# Nanobody design against copper resistance protein C

The target was copper resistance protein C from Methylococcales, possibly a single domain of it.

Target sequence: MKFNFHKIVLSLVMLSPLMAIHQLHAEGVLLAGQPQDNAVINNFDGKISLSFSGNVSERTPSLLVVDSKGTRVDNKDVTLEIGPRSKLMATTPKLSAGAYVIRYRVVTEDGLIVSGIRRFTIKN

Starting nanobody, numbered sequentially along the chain: EVQLLESGGGLVQAGDSLRLSCAASGRTSIIYKMGWFRQAPGKEREFVAAIRWSDGNTYYADSVKGRFTISRDNAKNTVYLQMNSLKPEDTAIYYCAANPYIEVDFRYESDRIKYWGQGTQVTVSS

Predicted complex (target, then binder):
């Protein structure tokens, strides 16, 4: 008997029911972003990108970058690219060293609010 | 890159109808909103109508509500402006506009609109 045979079979069975349930509820989940959450960056290129697992509504999306004083520092140029993995994108000017927070909110096609924060730090 | 090509302008009489078209080409997946502006001789360019790309939600200037209709053909990446009950005051160069930025208000922030067509003349004689 192969060492991992029962693990593989159990994983596939357990994953299939969970994947079906999560497919019903997982649309619009934040999948990835640049900067990564809690990233420490020496040479920040001023580009923000957040990718979501499915379509999000064009109604009321938002993305802001704030500094440690709570001041908005992004260029107010947020775009939404619709697709199987929707993207919010924005830019910043050159930012000084310090701590920053990305605040985002989107609404899924079925009306669920997906919001959160991501942190990053720019080093000198 | 997005390119916009207007068509359908011309000379008509007051009370007539005219349909403008604007075909978008290039990287059209980034378009959030499209719309129409107009500029009469000696006047500032003014907002006419806009449509949100994905859901077709529409917005109109007060001066054209009930007379003008903006619509979209998804298959052709084209927006239309149906202009009914035309008046001499509707005489202008009509510009197509497209924008990727979600926070831009076409009515007050036209300077932040990224893509413009070259315009098509509409002349309404009395």
């Amino acid at each position: 008997m192969k060492f991992n045979f029962h693990k593989i079979v159990l994983s596939l069975v357990m994953l299939s029911p969970l994947m079906a349930i999560h497919q019903l509820h997982a649309e619009g989940v934040l999948l990835a972003g640049q900067p990564q959450d809690n990233a420490v960056i020496n040479n920040f290129d001023g580009k923000i990108s957040l990718s979501f697992s499915g379509n999000v509504s064009e109604r009321t999306p938002s993305l802001l970058v704030v500094d440690s004083k709570g001041t908005r520092v992004d260029n107010k140029d947020v775009t939404l690219e619709i697709g199987p993995r929707s993207k919010l994108m924005a830019t910043t000017p050159k930012l000084s060293a310090g701590a920053y927070v990305i605040r985002y909110r989107v609404v899924t096609e079925d009306g669920l609010i997906v919001s959160g924060i991501r942190r990053f730090t720019i080093k000198n | 890159e997005v390119q916009l090509l207007e068509s359908g302008g011309g000379l008509v009489q007051a009370g007539d109808s005219l349909r403008l078209s604007c075909a978008a080409s290039g990287r059209t997946s980034i378009i959030y909103k499209m719309g129409w502006f107009r500029q009469a001789p000696g006047k500032e360019r003014e907002f006419v109508a806009a449509i949100r790309w994905s859901d077709g939600n529409t917005y109109y200037a007060d001066s054209v509500k009930g007379r003008f209709t903006i619509s979209r053909d998804n298959a052709k990446n084209t927006v239309y402006l149906q202009m009914n009950s035309l008046k001499p005051e509707d005489t202008a160069i009509y510009y197509c506009a497209a924008n990727p930025y979600i926070e831009v208000d076409f009515r007050y922030e036209s300077d932040r609109i990224k893509y413009w067509g070259q315009g098509t003349q509409v002349t309404v004689s009395s």

All structures and outcomes here are computational predictions, and none was tested experimentally.

## 1. Y101F and R112D

Replacing two CDR3 residues, Y101F and R112D, was predicted to destabilize the complex relative to the starting design, which served as the reference. The first replacement removed a hydroxyl group and the second reversed a charge. Neither design could be placed on the target with confidence, so contacts offered no explanation.

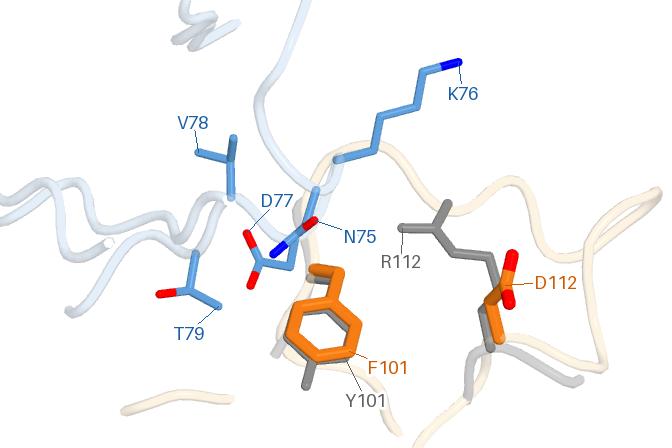
Y101F and R112D with target residues Asn75 to Thr79; in the close-ups, old side chains are gray, new ones orange and target residues blue. Here and below, any dashes link polar atoms that lie close in one sampled model; the discussion ignores those that don't recur across predictions.

## 2. R52S and E103D

A variant with R52S in CDR2 and E103D in CDR3 was predicted to bind worse than the reference. It exchanged a long, positive side chain for a small polar one and shortened an acidic side chain by one carbon. Its position on the target remained uncertain, and both replacements were dropped.

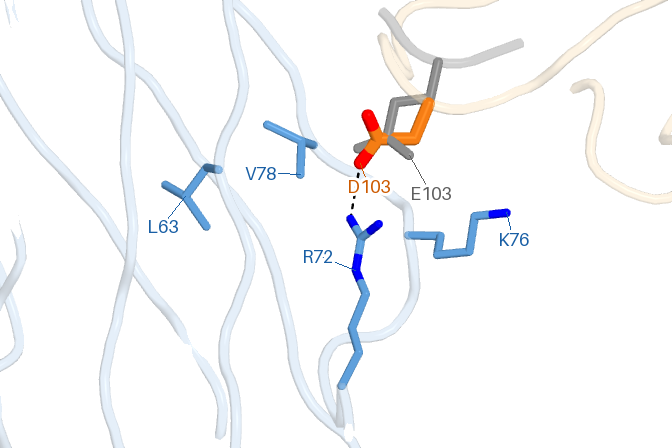
E103D with target residues Leu63, Arg72, Lys76 and Val78.

## 3. W53K and I102Y

Together, W53K in CDR2 and I102Y in CDR3 were predicted to destabilize the complex. A flexible, charged lysine replaced the indole ring at 53, and a larger aromatic residue replaced the branched one at 102. No reliable binding mode emerged to account for the result, and the reference was unchanged.

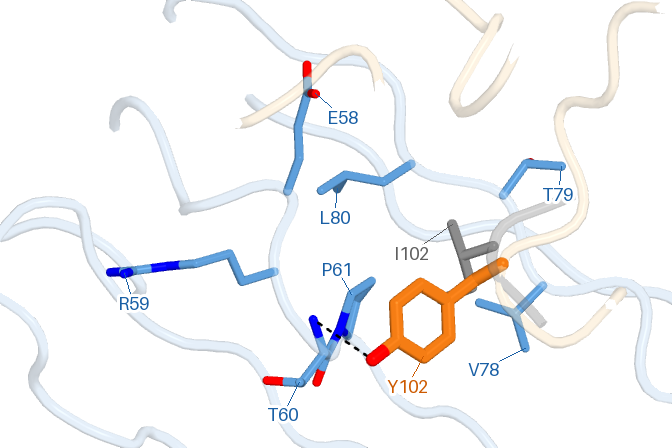
I102Y with target residues Glu58 to Pro61 and Val78 to Leu80.

## 4. R112L

The single CDR3 replacement R112L was predicted to bind worse. Leucine has neither arginine's charge nor its hydrogen-bond donors, but with the interface still unresolved, the loss could not be traced to a target residue. The starting design remained the reference.

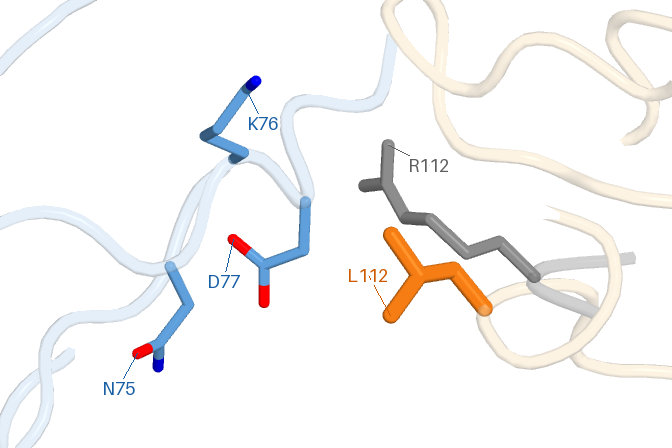
R112L with target residues Asn75, Lys76 and Asp77.

## 5. I30V, R52S and F106I

Combining I30V in CDR1, R52S in CDR2 and F106I in CDR3 was predicted to stabilize the complex greatly. The nanobody now had a well-defined position, with its Val30 resting against Glu81 on a target strand. Ser52 and Ile106 made no consistent contact with the target.

All three side chains became smaller, which may have let the loops settle against the surface, although no single replacement could be credited. R52S had already appeared, with a different partner, in the unfavorable variant 2. This variant became the reference.

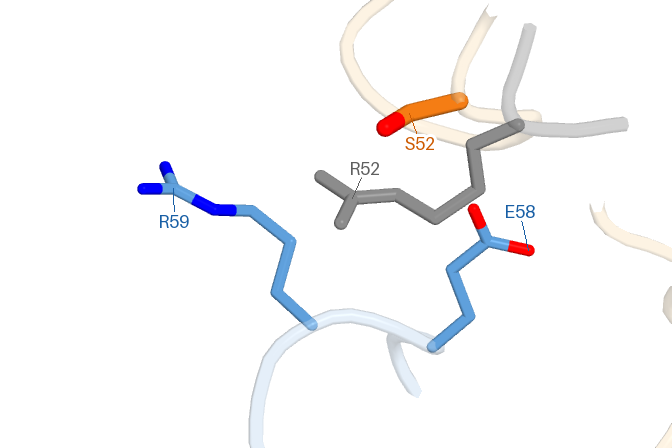
R52S with target residues Glu58 and Arg59.

## 6. R27Y

With R27Y in CDR1, the nanobody was predicted to bind better. Arg27 had formed a salt bridge with the target's Glu81, whereas Tyr27 had no steady partner, and the binder's Val30 also lost contact with Glu81. In CDR2, the backbone of Asp55 gained a hydrogen bond to the target's Glu58.

Exposed salt bridges often contribute little because water competes for both charges, so this one may have been worth less than the adjustment that followed its removal. R27Y was carried forward.

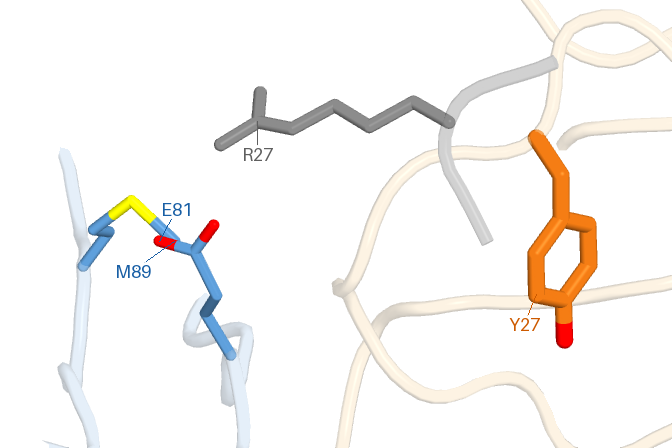
R27Y with target residues Glu81 and Met89.

## 7. S52N and P100S

The pair S52N in CDR2 and P100S in CDR3 was predicted to bind far worse. In the reference, Ser52 only grazed the target's Glu58, while Pro100 lay against its Thr79. The variant no longer had a reliable position on the target. Losing proline's ring may have loosened CDR3 and removed a close contact, but the larger Asn52 could also have contributed. Neither replacement was kept.

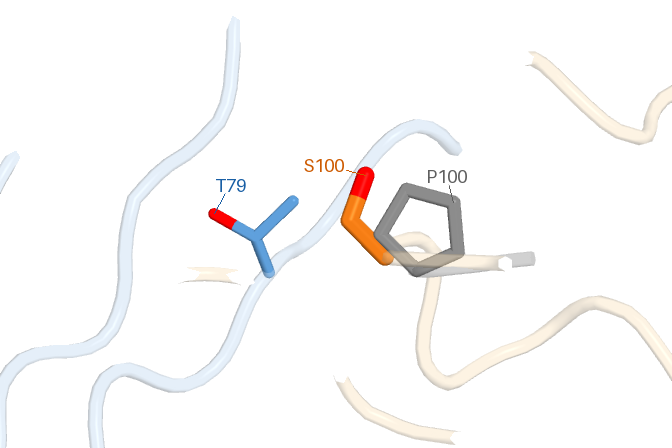
P100S with target residue Thr79.

## 8. S54R and D55K

Introducing S54R and D55K into CDR2 was predicted to destabilize the complex severely. Ser54 had hydrogen-bonded to the target's Glu58 through both side chain and backbone. Arg54 kept the backbone bond and lay against the target's Glu58 and Ile82, but lost the side-chain bond. Lys55 kept its own backbone bond and removed an acid from beside Glu58, yet neither new positive charge formed a salt bridge.

CDR1 changed too. Val30 and Tyr32 gained contacts with the target's Glu81 and Glu58, respectively, while Ile31 lost its packing against Glu58 and Leu80 and its backbone pairing with Leu80. That disruption probably outweighed any electrostatic benefit, and the reference stood.

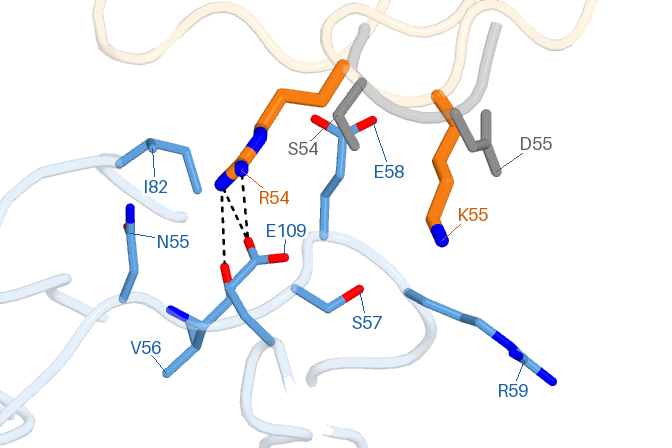
S54R and D55K with target residues Asn55 to Arg59, Ile82 and Glu109.

## 9. Y101L

On its own, Y101L in CDR3 was predicted to bind much worse. Tyr101 had covered the target's Asp77 and Thr79, where a loop runs into a strand, and with leucine the binding mode became uncertain. A broad ring with a polar tip probably suited this polar patch better than a shorter, purely nonpolar side chain. Tyr101 was retained.

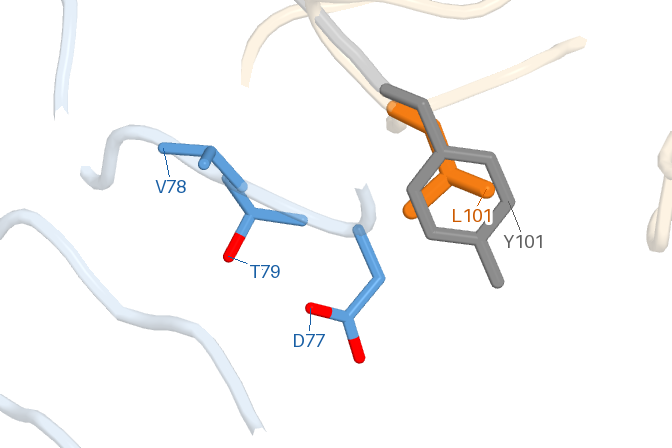
Y101L with target residues Asp77, Val78 and Thr79.

## 10. S54N and Y101L

Pairing S54N in CDR2 with Y101L in CDR3 was also predicted to destabilize the complex strongly. This time the interface could be read: Leu101 reached the target's Asp77 but not Thr79, supporting the idea that leucine covered too little surface. Asn54 merely brushed the target's Glu58, without serine's hydrogen bonds.

In CDR1, Ser29 came away from the target's Glu81, and Ile31 lost its Glu58 contact and its backbone bond with Leu80. Y101L had been damaging alone, so the share due to S54N was unclear. The variant was discarded.

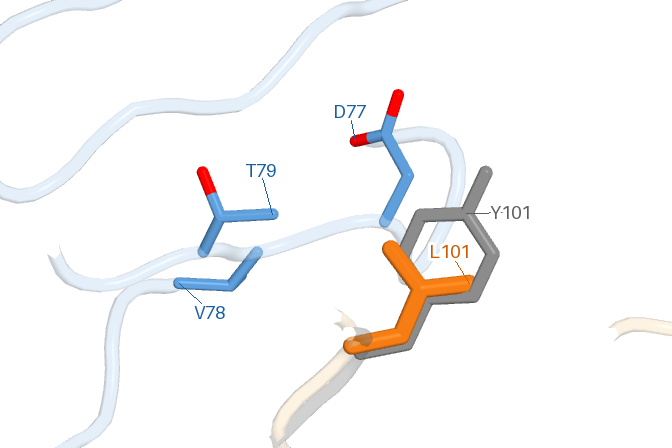
Y101L with target residues Asp77, Val78 and Thr79.

## 11. P100R and I102T

The CDR3 replacements P100R and I102T were predicted to bind far worse than the reference. Pro100 had rested on the target's Thr79, and Ile102 had nestled against its Pro61 and Val78 while pairing with the Val78 backbone. The variant could not be placed reliably. Threonine offers less nonpolar surface to such a patch, and arginine lacks proline's rigidity, so either could have been responsible. Both were dropped.

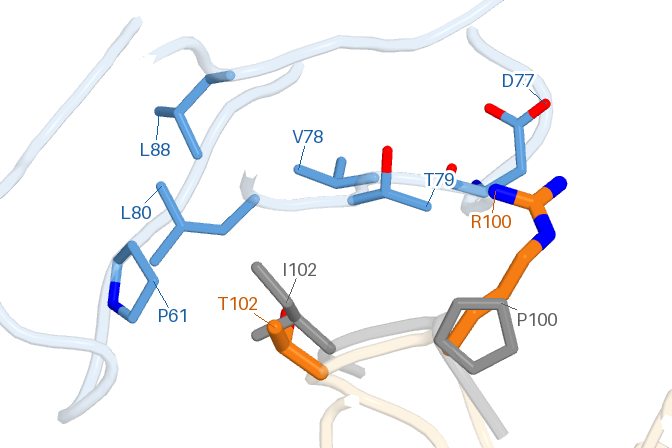
I102T and P100R, with the variant laid onto the earlier design's pose, beside target residues Pro61, Asp77 to Leu80 and Leu88.

## 12. K33T and G56D

Making K33T in CDR1 and G56D in CDR2 was predicted to stabilize the complex. Position 33 had no consistent target contact before or after, but Asp56 formed a salt bridge with Arg59 in a target loop, where glycine had offered nothing.

The nanobody also shifted on the target. Its Tyr27 came to rest against the target's Ile82, Thr28 paired with the Ile82 backbone, and Val30 met Glu58. Meanwhile, the binder's Ser29 lost its hydrogen bond and packing with Glu81, and Ile31 left Glu58. The gain may have come from the new charge pair, the repositioned CDR1 or both. This variant became the reference.

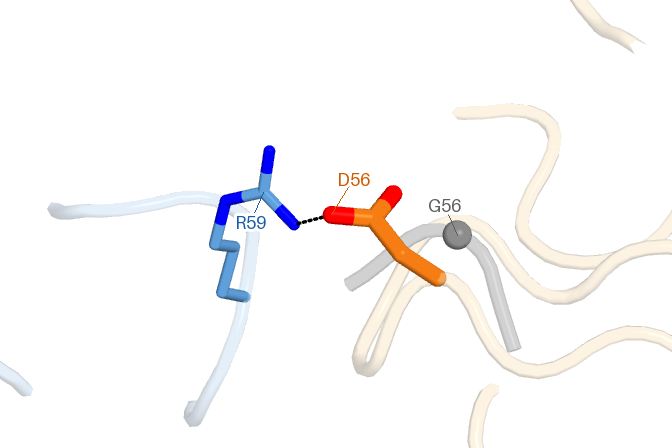
G56D, with the old binder laid onto the new pose, beside target residue Arg59.

## 13. W53R and S54P

A variant carrying W53R and S54P in CDR2 was predicted to bind better. Trp53 had hydrogen-bonded to the target's Glu58 and, through the backbone, to Arg59. Arg53 instead lay along Glu58 and formed a salt bridge with it. Pro54 sat against Arg59, which Ser54 had only skimmed, and the salt bridge to Arg59 passed from the binder's Asp56 to Asp55.

CDR2 thus presented an opposite charge to each of these neighboring target residues, and proline may have stiffened the turn between them. The two replacements were not tested separately, and both were carried forward.

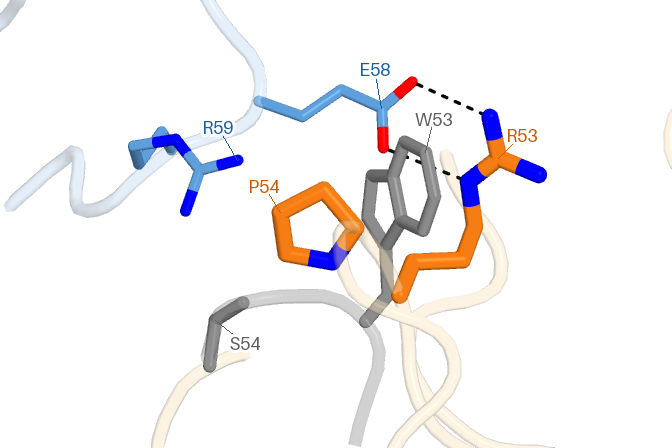
W53R and S54P with target residues Glu58 and Arg59.

## 14. Y27D, P54Q and I102V

Changing all three loops with Y27D, P54Q and I102V was predicted to destabilize the complex greatly. Each replaced residue had packed against the target: Tyr27 against Ile82, Pro54 against Arg59, and Ile102 against Pro61 and Val78. The variant's placement became uncertain. An acid beside a nonpolar residue, a more flexible turn and a smaller hydrophobic side chain were all plausible causes. The reference was kept.

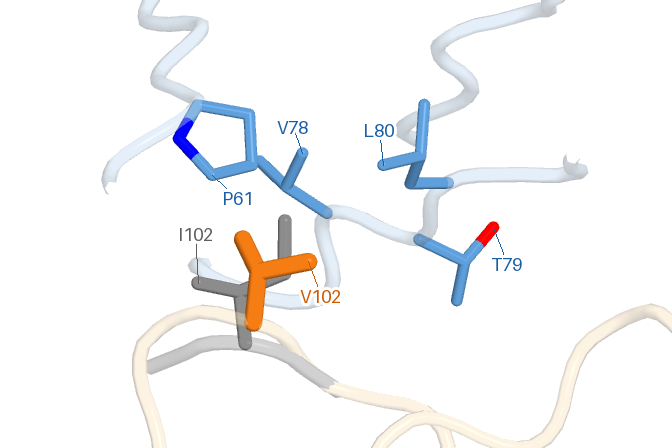
I102V with target residues Pro61, Val78, Thr79 and Leu80.

## 15. Y27L, P100T and Y101F

With Y27L in CDR1 and P100T and Y101F in CDR3, the nanobody was predicted to bind much worse. The reference had used Tyr27 to cover the target's Ile82, and Pro100 and Tyr101 to cover Thr79 and Asp77. The variant had no dependable binding mode. Phenylalanine preserved the ring at 101, but the accompanying replacements left it open whether the hydroxyl mattered. None of the three was adopted.

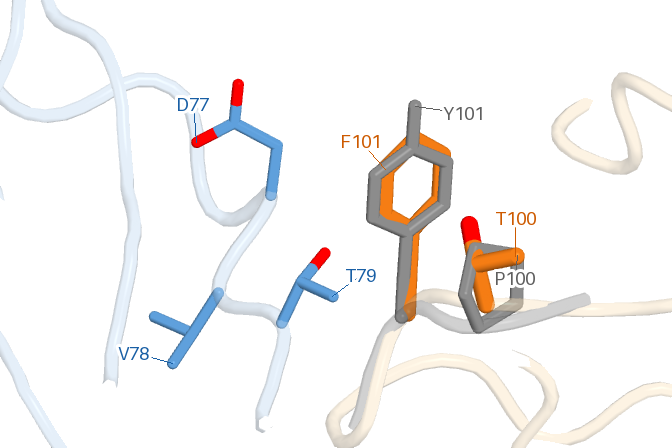
Y101F and P100T with target residues Asp77, Val78 and Thr79.

## 16. R53H, D55Y and R112L

The combination of R53H and D55Y in CDR2 with R112L in CDR3 was predicted to destabilize the complex markedly. His53 still touched and hydrogen-bonded to the target's Glu58, and Tyr55 lay against Arg59, but both salt bridges were gone. Leu112 could not reproduce the hydrogen bonds from Arg112 to the target backbone at Asn75 and Lys76, and the binder's Glu103 lost contact with Lys76.

Packing apparently did not make up for the lost polar interactions, although the cost of each was not isolated. The reference was unchanged.

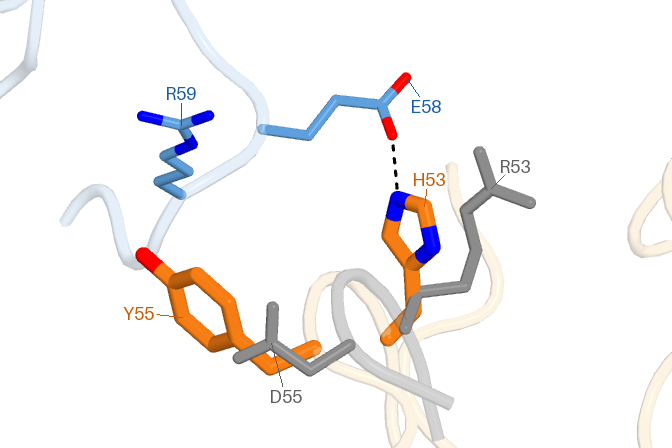
R53H and D55Y with target residues Glu58 and Arg59.

## 17. S29V and E103Q

Together, S29V in CDR1 and E103Q in CDR3 were predicted to bind far worse. Ser29 had lightly touched the target's Thr79 to Ile82 and Met89, and Val29 kept only the faint contacts with Thr79, Leu80 and Met89. Glu103 had formed a salt bridge with the target's Arg72 and rested against Lys76, despite lying near the like-charged Asp74. Gln103 removed that repulsion but kept only a hydrogen bond to Arg72.

The binder's Arg112 gained contact with Lys76, while Val30 lost contact with Glu58. The lost charge pair may have mattered more than the relieved repulsion, though Val29 could also have disturbed CDR1. The variant was not kept.

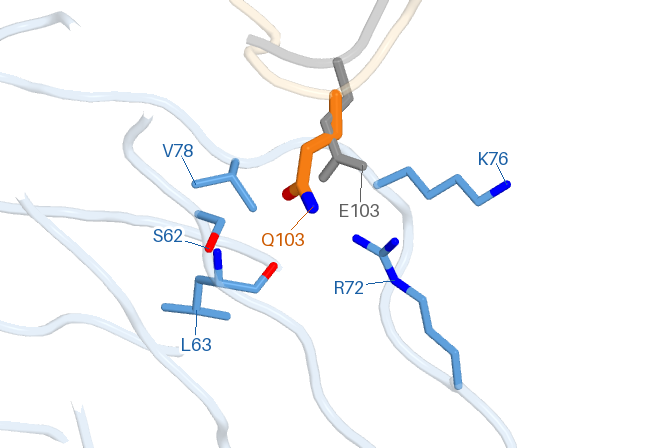
E103Q with target residues Ser62, Leu63, Arg72, Lys76 and Val78.

## The resulting design

Variant 13 was the best design, with a confidently modelled interface and far better predicted binding than the start. It carried R27Y, I30V, K33T, R52S, W53R, S54P, G56D and F106I.

Final sequence: EVQLLESGGGLVQAGDSLRLSCAASGYTSVIYTMGWFRQAPGKEREFVAAISRPDDNTYYADSVKGRFTISRDNAKNTVYLQMNSLKPEDTAIYYCAANPYIEVDIRYESDRIKYWGQGTQVTVSS

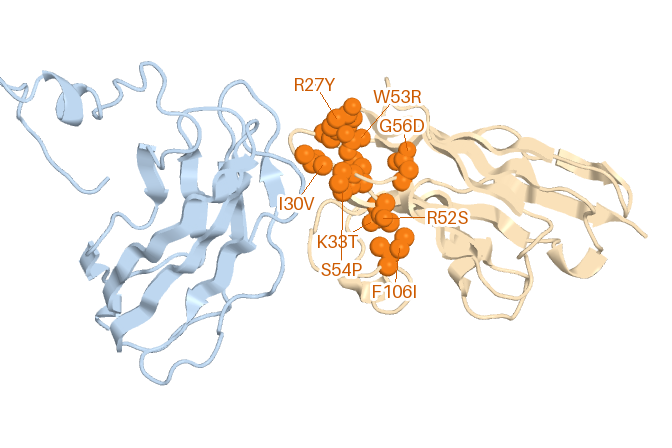
The whole final complex, with the target in pale blue, the binder in pale orange and side chains that differ from the start as orange spheres.

## What the target wants from a binder

The predictions favored backbone pairing along the target's Val78 to Ile82 stretch, from the binder's Ile102 to Val78, Val30 to Leu80 and Thr28 to Ile82. Close-fitting side chains accompanied it: a ring at 27 against Ile82, a small nonpolar residue at 30 against Leu80 and Glu58, proline at 100 against Thr79, tyrosine at 101 over Asp77 and Thr79, and isoleucine at 102 against Pro61 and Val78.

At the target's loops, they favored complementary charges and hydrogen-bond donors. The binder's Arg53 and Tyr32 engaged Glu58, Pro54 and Asp55 met Arg59, Glu103 paired with Arg72, and Arg112 held the backbone of Asn75 and Lys76. A salt bridge to the target's Glu81 appeared dispensable.

The predictions argued most directly against leucine at 101 and, in the starting design, at 112. On the weaker evidence of combined replacements, they also disfavored replacing Pro100 or Ile102, placing positive charges at both 54 and 55, and neutralizing the charges at 53, 55 or 103.